The starting design is a 93-residue minibinder that lays its first two helices against the CheW protein from Sediminispirochaeta.

Target sequence: MPIDNSSQYLTFSIDESVYAIPIASVREVLELQPITRLPGSDDSVLGIINVRGRSVPVSDVRVLFGLQPRKVSGDNVIIVLETISKSEMKTVGMLTDAVHEVLEISDSVIEEQPVMGDAAGENFIKGIGNQHDRFIVIVDIDRMFGET

Starting binder sequence: RNRLLRRLEIWLYRAAEEAKRATTKKGKWIIYIDYQVMFHLAKELFEEEEDDEEIREEIKEFLELMMEFLKEDPDFKELYLEFKDEFEEILNQ

Here is the predicted structure of the unmutated complex.
């Protein structure tokens, strides 16, 4: 990993839990927009939105985390990301309950977690950061949106 | 011409346009986050492009434009003040 002792993250929440992703992956943050459902798509995919003339698929982070879906509301926030899957750059949207801040998190405060491999391969967690006496779950977005 | 820098320029103009129309605290907060991401991405790119004076100058121009937008909008003056010292340090390089 060619980084120094800290990195910049965007934090967001699902329910009471706070998560973080590197800002280098973030393309923009949007208020909820109308989502067009796509028949036959994966259960985690809510549909598509139009971002300046381009169709961007939006996934429900609750479904990706194995949680119960919740009805989408105007309070939701979409984070548009770039991710790499099979050596291809893809643009995807991630539906969250809220976004909070850009935060620098030192590698020294991130405790790596063992890969919690179950049969479903649901391990999207790189580690747990402790910042300002709060735990922040560091997420691997490439693993979340791709097969490795 | 750097693809990230072009994306940031488009994003900046969009965020400024949305800032003029934002009427809710949540809407303004989302734009605040957009500005923070853009600033820190531009700073990271500036640090990565040590040997490309043309790109570094273009990043300075982007940051100058962002700082003007922040300074002129009362809703974002605290963000202007937050970024001011780092911005001036970049300009002096």
């Amino acid at each position: 990993m060619p980084i120094d002792n800290s990195s910049q993250y965007l934090t967001f929440s699902i329910d009471e839990s706070v998560y973080a992703i590197p800002i280098a992956s973030v393309r923009e943050v949007l208020e909820l927009q109308p989502i067009t459902r796509l028949p036959g798509s994966d259960d985690s995919v809510l549909g598509i939105i139009n971002v300046r003339g381009r169709s961007v698929p939006v996934s429900d982070v609750r479904v990706l985390f194995g949680l119960q879906p919740r009805k989408v509301s105007g309070d939701n926030v979409i984070i548009v990301l770039e991710t790499i899957s099979k050596s291809e750059m893809k643009t995807v949207g991630m539906l969250t309950d809220a976004v909070h801040e850009v935060l620098e998190i030192s590698d020294s405060v991130i405790e790596e977690q063992p890969v919690m491999g179950d049969a479903a391969g649901e391990n999207f967690i790189k580690g747990i950061g402790n910042q300002h006496d709060r735990f922040i779950v560091i997420v691997d977005i490439d693993r979340m949106f791709g097969e490795t | 011409r750097n693809r990230l820098l072009r994306r940031l320029e488009i994003w900046l103009y969009r965020a400024a346009e949305e800032a003029k129309r934002a009427t809710t605290k949540k809407g303004k907060w989302i734009i605040y986050i957009d500005y923070q991401v853009m600033f820190h991405l531009a700073k990271e790119l500036f640090e990565e492009e040590e040997d490309d004076e043309e790109i570094r100058e273009e990043i300075k121009e982007f940051l100058e434009l962002m700082m003007e937008f922040l300074k002129e909008d009362p809703d974002f003056k605290e963000l202007y003040l937050e970024f001011k010292d780092e911005f001036e340090e970049i300009l002096n390089q």

Helix 1 of the binder faces target R27, E28 and R52. Helix 2 runs across a largely stranded surface that includes target I23, V26, V29, V99 and V102, and hydrogen-bonds to the target's backbone. All structures and binding outcomes here come from computation, not measurement.

## Candidate 1

Binder W11 packs against target R27 and E28, I30 against V29, E31 and V77, and I33 against V99. What follows from substituting W to F at position 11, I to L at position 30 and I to S at position 33?

Prediction: The candidate is expected to be a much weaker binder, and it has no reliable placement on the target. Lost nonpolar packing is a plausible cause, but no single substitution can be blamed.

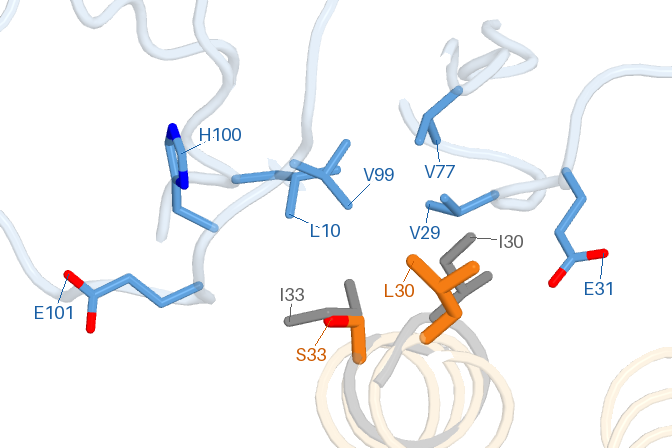
I to L at position 30 and I to S at position 33, overlaid on the earlier pose near target V29, E31, V77 and V99, with old side chains gray, new ones orange and target residues blue. Throughout, dashed lines are the polar contacts of just the one model drawn; the text goes by what most predictions agree on, which may be fewer bonds.

## Candidate 2

Binder Q36 rests against target V102. How does Q to M at position 36 affect binding?

Prediction: Predicted binding is sharply reduced, and the binder's position becomes uncertain. Methionine would seem a reasonable partner for valine, so the contacts do not explain this.

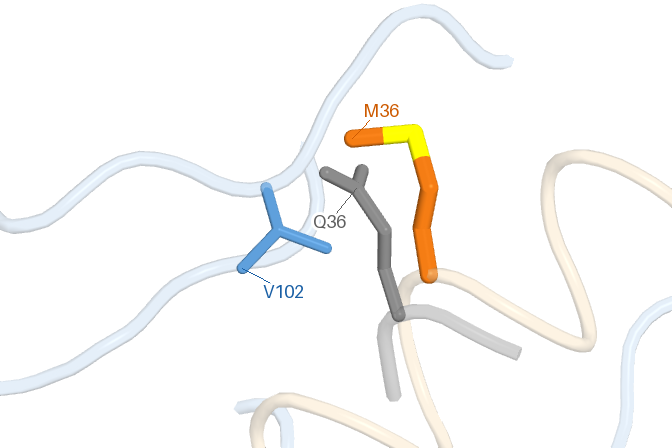
Q to M at position 36, beside target V102.

## Candidate 3

Binder W11 lies against target R27 and E28. What does W to L at position 11 do on its own?

Prediction: This is expected to be a weaker binder, with no dependable pose. Leucine may give up the broad ring's packing while offering no polar contact in return.

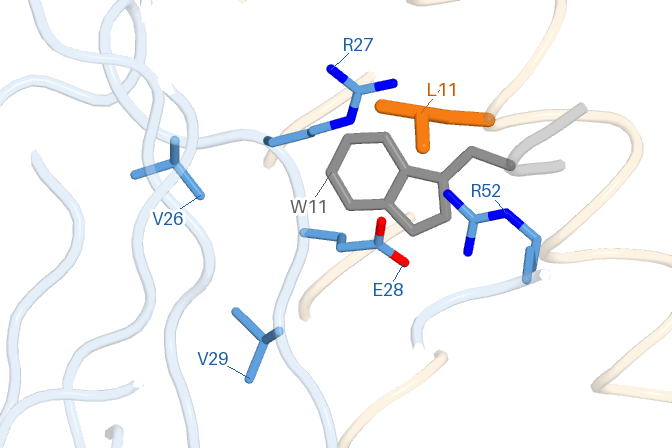
W to L at position 11, near target R27, E28 and R52.

## Candidate 4

Binder R14 packs against target R52, bringing positive charges together. What is the effect of R to H at position 14?

Prediction: Predicted binding is greatly improved. H14 still touches R52 but is mostly uncharged, which probably relieves repulsion. Binder I33 and D34 gain packing against target V29, while W29 loses its packing against target H100. This becomes the best design so far.

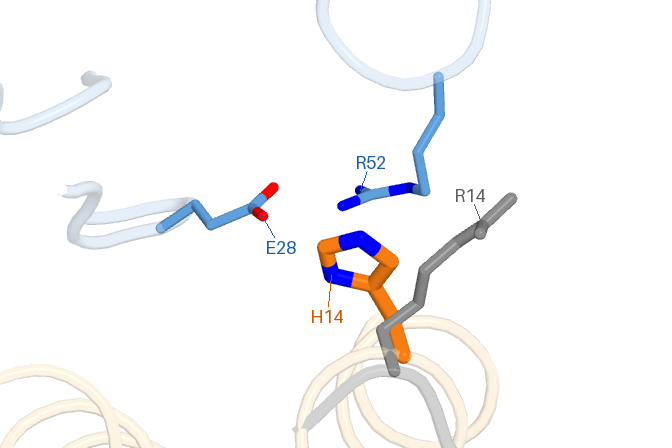
R to H at position 14, with target E28 and R52.

## Candidate 5

Binder I33 now touches target V29 and V99. Does I to V at position 33 matter?

Prediction: Predicted binding is essentially unchanged. The shorter valine keeps V99 but loses V29, and binder W29 regains target H100, perhaps compensating. I33 stays.

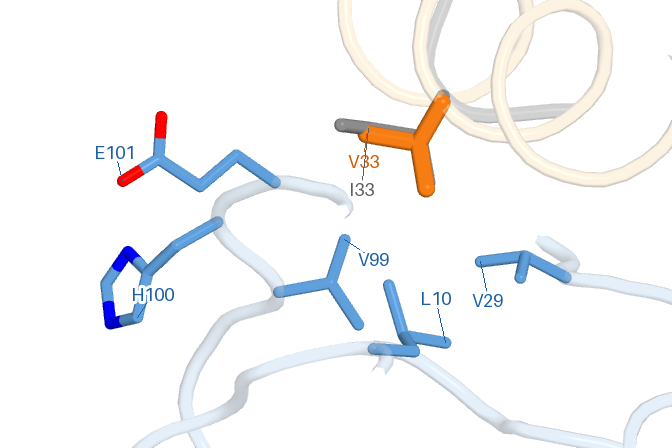
I to V at position 33, near target V29 and V99.

## Candidate 6

Binder D34 packs against target V29 and hydrogen-bonds to its backbone. How does D to N at position 34 fare?

Prediction: The candidate is expected to be a stronger binder and becomes the best design so far. N34 keeps the same contacts, although the backbone of binder G27 loses a hydrogen bond to target E31. A neutral amide is probably easier to bury than a carboxylate, especially near target E28.

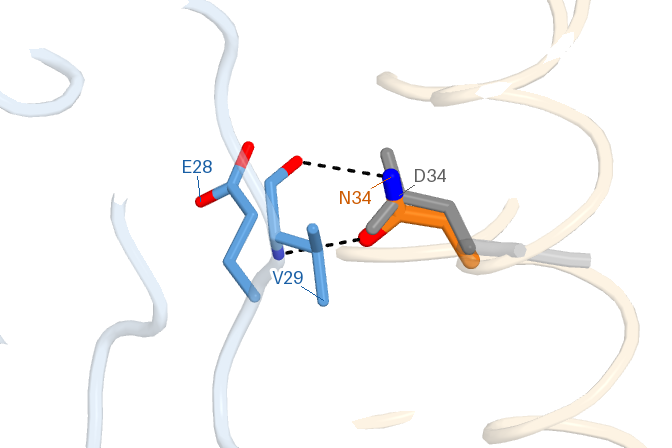
D to N at position 34, with target E28 and V29.

## Candidate 7

Binder H14 sits against target R52. What comes of H to Y at position 14?

Prediction: Little changes in predicted binding, and H14 is retained. Tyrosine also packs against R52, suggesting that either uncharged ring suits this spot.

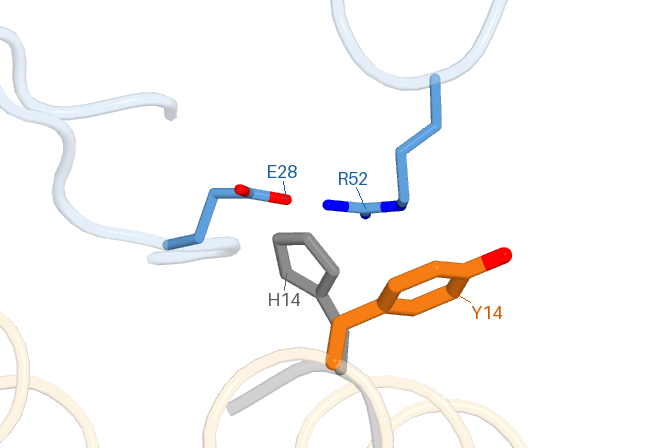
H to Y at position 14, with target E28 and R52.

## Candidate 8

Binder I10 has no consistent target contact, H14 touches target R52, and N34 bonds to the backbone of target V29. What happens with I to D at position 10, H to N at position 14 and N to D at position 34?

Prediction: A much weaker binder is expected, without a settled pose. Restoring D34 undoes an earlier gain and probably contributes, but the individual effects cannot be separated here.

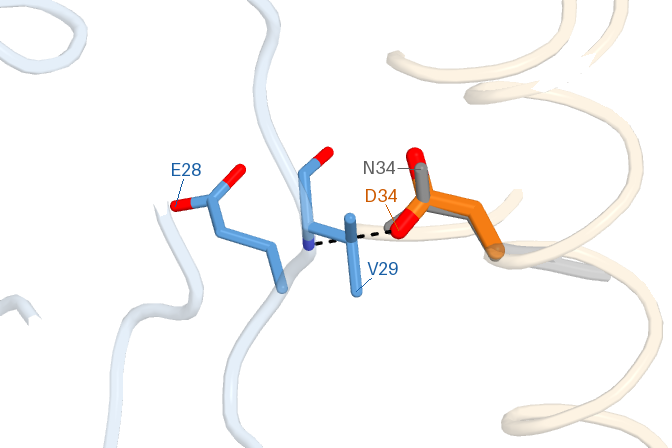
N to D at position 34, near target E28 and V29.

## Candidate 9

Binder E44 packs against target Q8 and I23. What does E to M at position 44 change?

Prediction: Predicted binding stays about the same, so E44 remains. Methionine touches the same residues, suggesting that the charge matters little here.

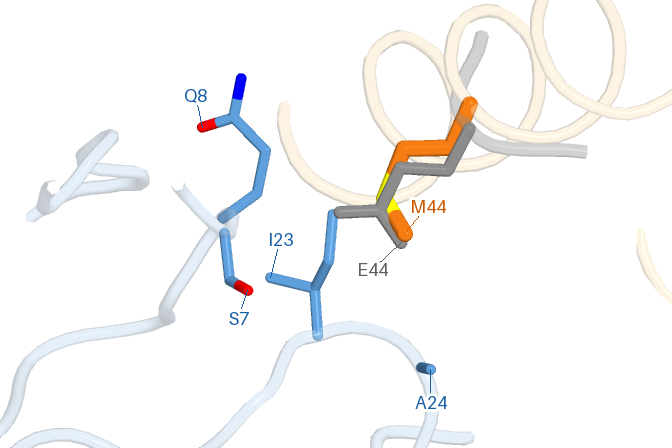
E to M at position 44, near target Q8 and I23.

## Candidate 10

In the best design so far, binder W11 covers target V26, R27 and E28. What results from W to N at position 11?

Prediction: The candidate is expected to bind about as well, and W11 is kept. N11 hydrogen-bonds to target R52 and the backbone of R27, while binder V37 and L41 lose packing against target I23 and A24, respectively. Polar bonds may offset the lost packing, an option leucine lacks, though leucine was tried in an earlier design.

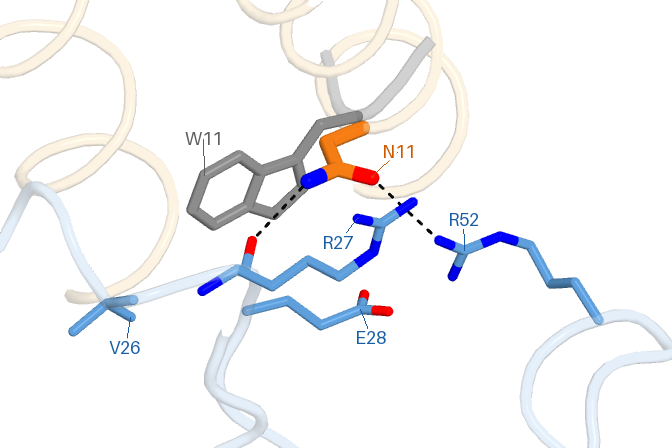
W to N at position 11, with target V26, R27, E28 and R52.

## Candidate 11

Binder G27 only grazes target E31. Binder H40 hydrogen-bonds to target Q8 and packs against it and V102, while L41 rests on target I23 and A24. What follows from G to S at position 27, H to L at position 40 and L to Q at position 41?

Prediction: Predicted binding is improved, making this the best design so far. S27 hydrogen-bonds to E31, L40 keeps only the packing against Q8, and Q41 bonds to the backbone of I23 and V26. Binder W29 gains a bond to the backbone of target H100. Losses include binder R7's salt bridge to target E82, K26's bond to the backbone of target N76, and I30's packing against target L30. The new hydrogen bonds may outweigh these, but the credit belongs to the set.

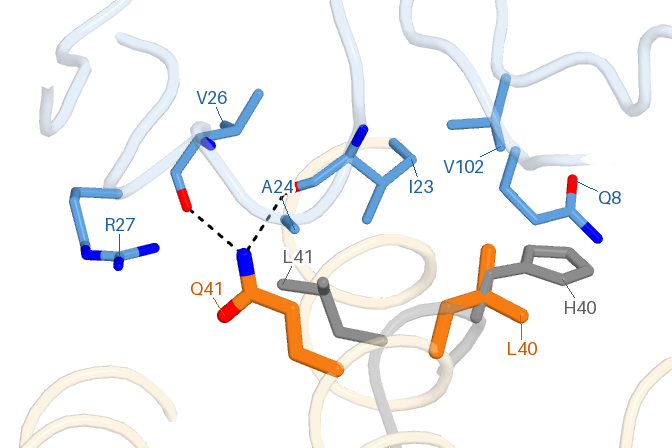
L to Q at position 41 and H to L at position 40, near target Q8, I23, A24, V26 and V102.

## Candidate 12

Binder I10 now packs against target R52. How does I to D at position 10 fare alone?

Prediction: There is no real shift in predicted binding, and I10 stays. Despite its opposite charge, D10 hardly reaches R52, while binder L40 picks up target I23. This tolerance suggests that D10 was not the main problem in candidate 8.

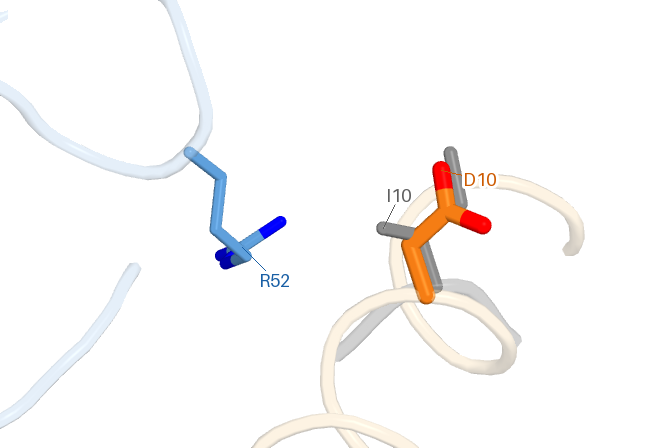
I to D at position 10, beside target R52.

## Candidate 13

Binder E89, in helix 4, makes no lasting target contact. What is the effect of E to D at position 89?

Prediction: Predicted binding holds steady, probably because aspartate keeps the charge and is likewise off the interface. The substitution is not carried forward.

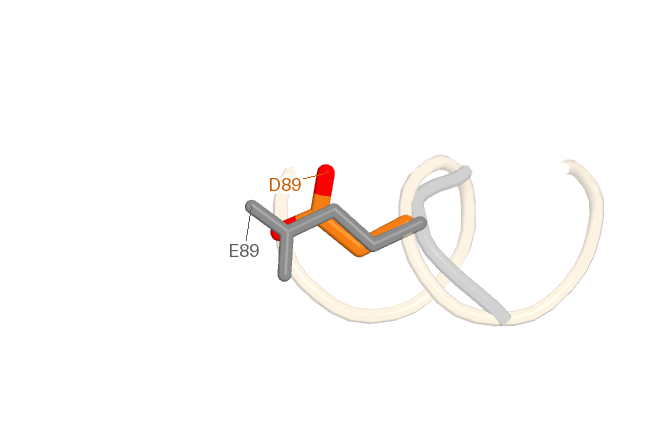
E to D at position 89, with no target residue close enough to draw.

## Candidate 14

Binder W29 packs against target H100 and E101 and hydrogen-bonds to the backbone of H100. What does W to R at position 29 do?

Prediction: Similar binding is expected, and W29 is retained. Arginine loses E101 but preserves the packing and bond with H100, which may matter more than the ring itself.

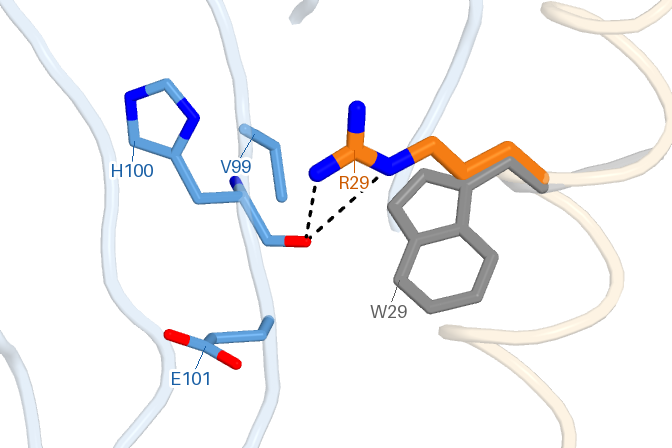
W to R at position 29, with target V99, H100 and E101.

## Candidate 15

Binder R21 in helix 1, E49 in a loop and I59 in helix 3 all lack regular target contacts. What comes of R to K at position 21, E to M at position 49 and I to V at position 59?

Prediction: Predicted binding is about level, and none is adopted. Binder L40 gains contact with target I23, but the new residues stay off the interface, which likely explains the result.

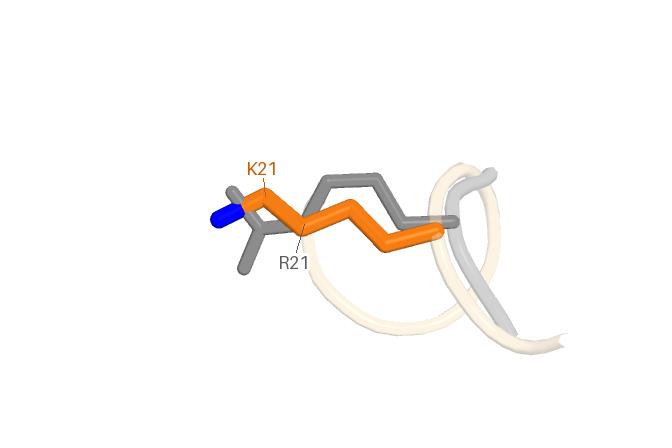
R to K at position 21, with no target residue within drawing range.

## The final design

Candidate 11 is the best overall, carrying H14, S27, N34, L40 and Q41. It has a confidently modelled interface and is expected to be a much stronger binder than the starting design.

Final binder sequence: RNRLLRRLEIWLYHAAEEAKRATTKKSKWIIYINYQVMFLQAKELFEEEEDDEEIREEIKEFLELMMEFLKEDPDFKELYLEFKDEFEEILNQ

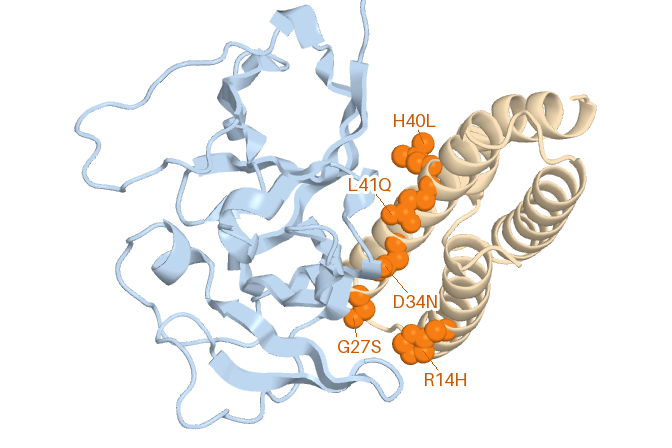
The final complex, with the target pale blue, the binder pale orange and side chains that differ from the start as orange spheres.

## What this target wants

The predictions favor an uncharged ring, H or Y, at binder position 14 beside target R52, and a neutral amide at position 34 to meet the backbone of target V29. They also favor S27, L40 and Q41 as a group, with hydrogen bonds to target E31 and the backbone of I23 and V26.

Nonpolar binder I30, I33 and V37 cover the target's aliphatic surface, with valine tolerated at position 33. Position 11 accepts tryptophan's broad packing or asparagine's hydrogen bonds, and position 29 accepts W or R, both able to bond to the target backbone at H100. Positions 10 and 44 tolerate the changes tried, as do the sites away from the interface.

The predictions argue against arginine at position 14, aspartate at 34, leucine at 11 and methionine in place of Q36, as well as the combination of F11, L30 and S33.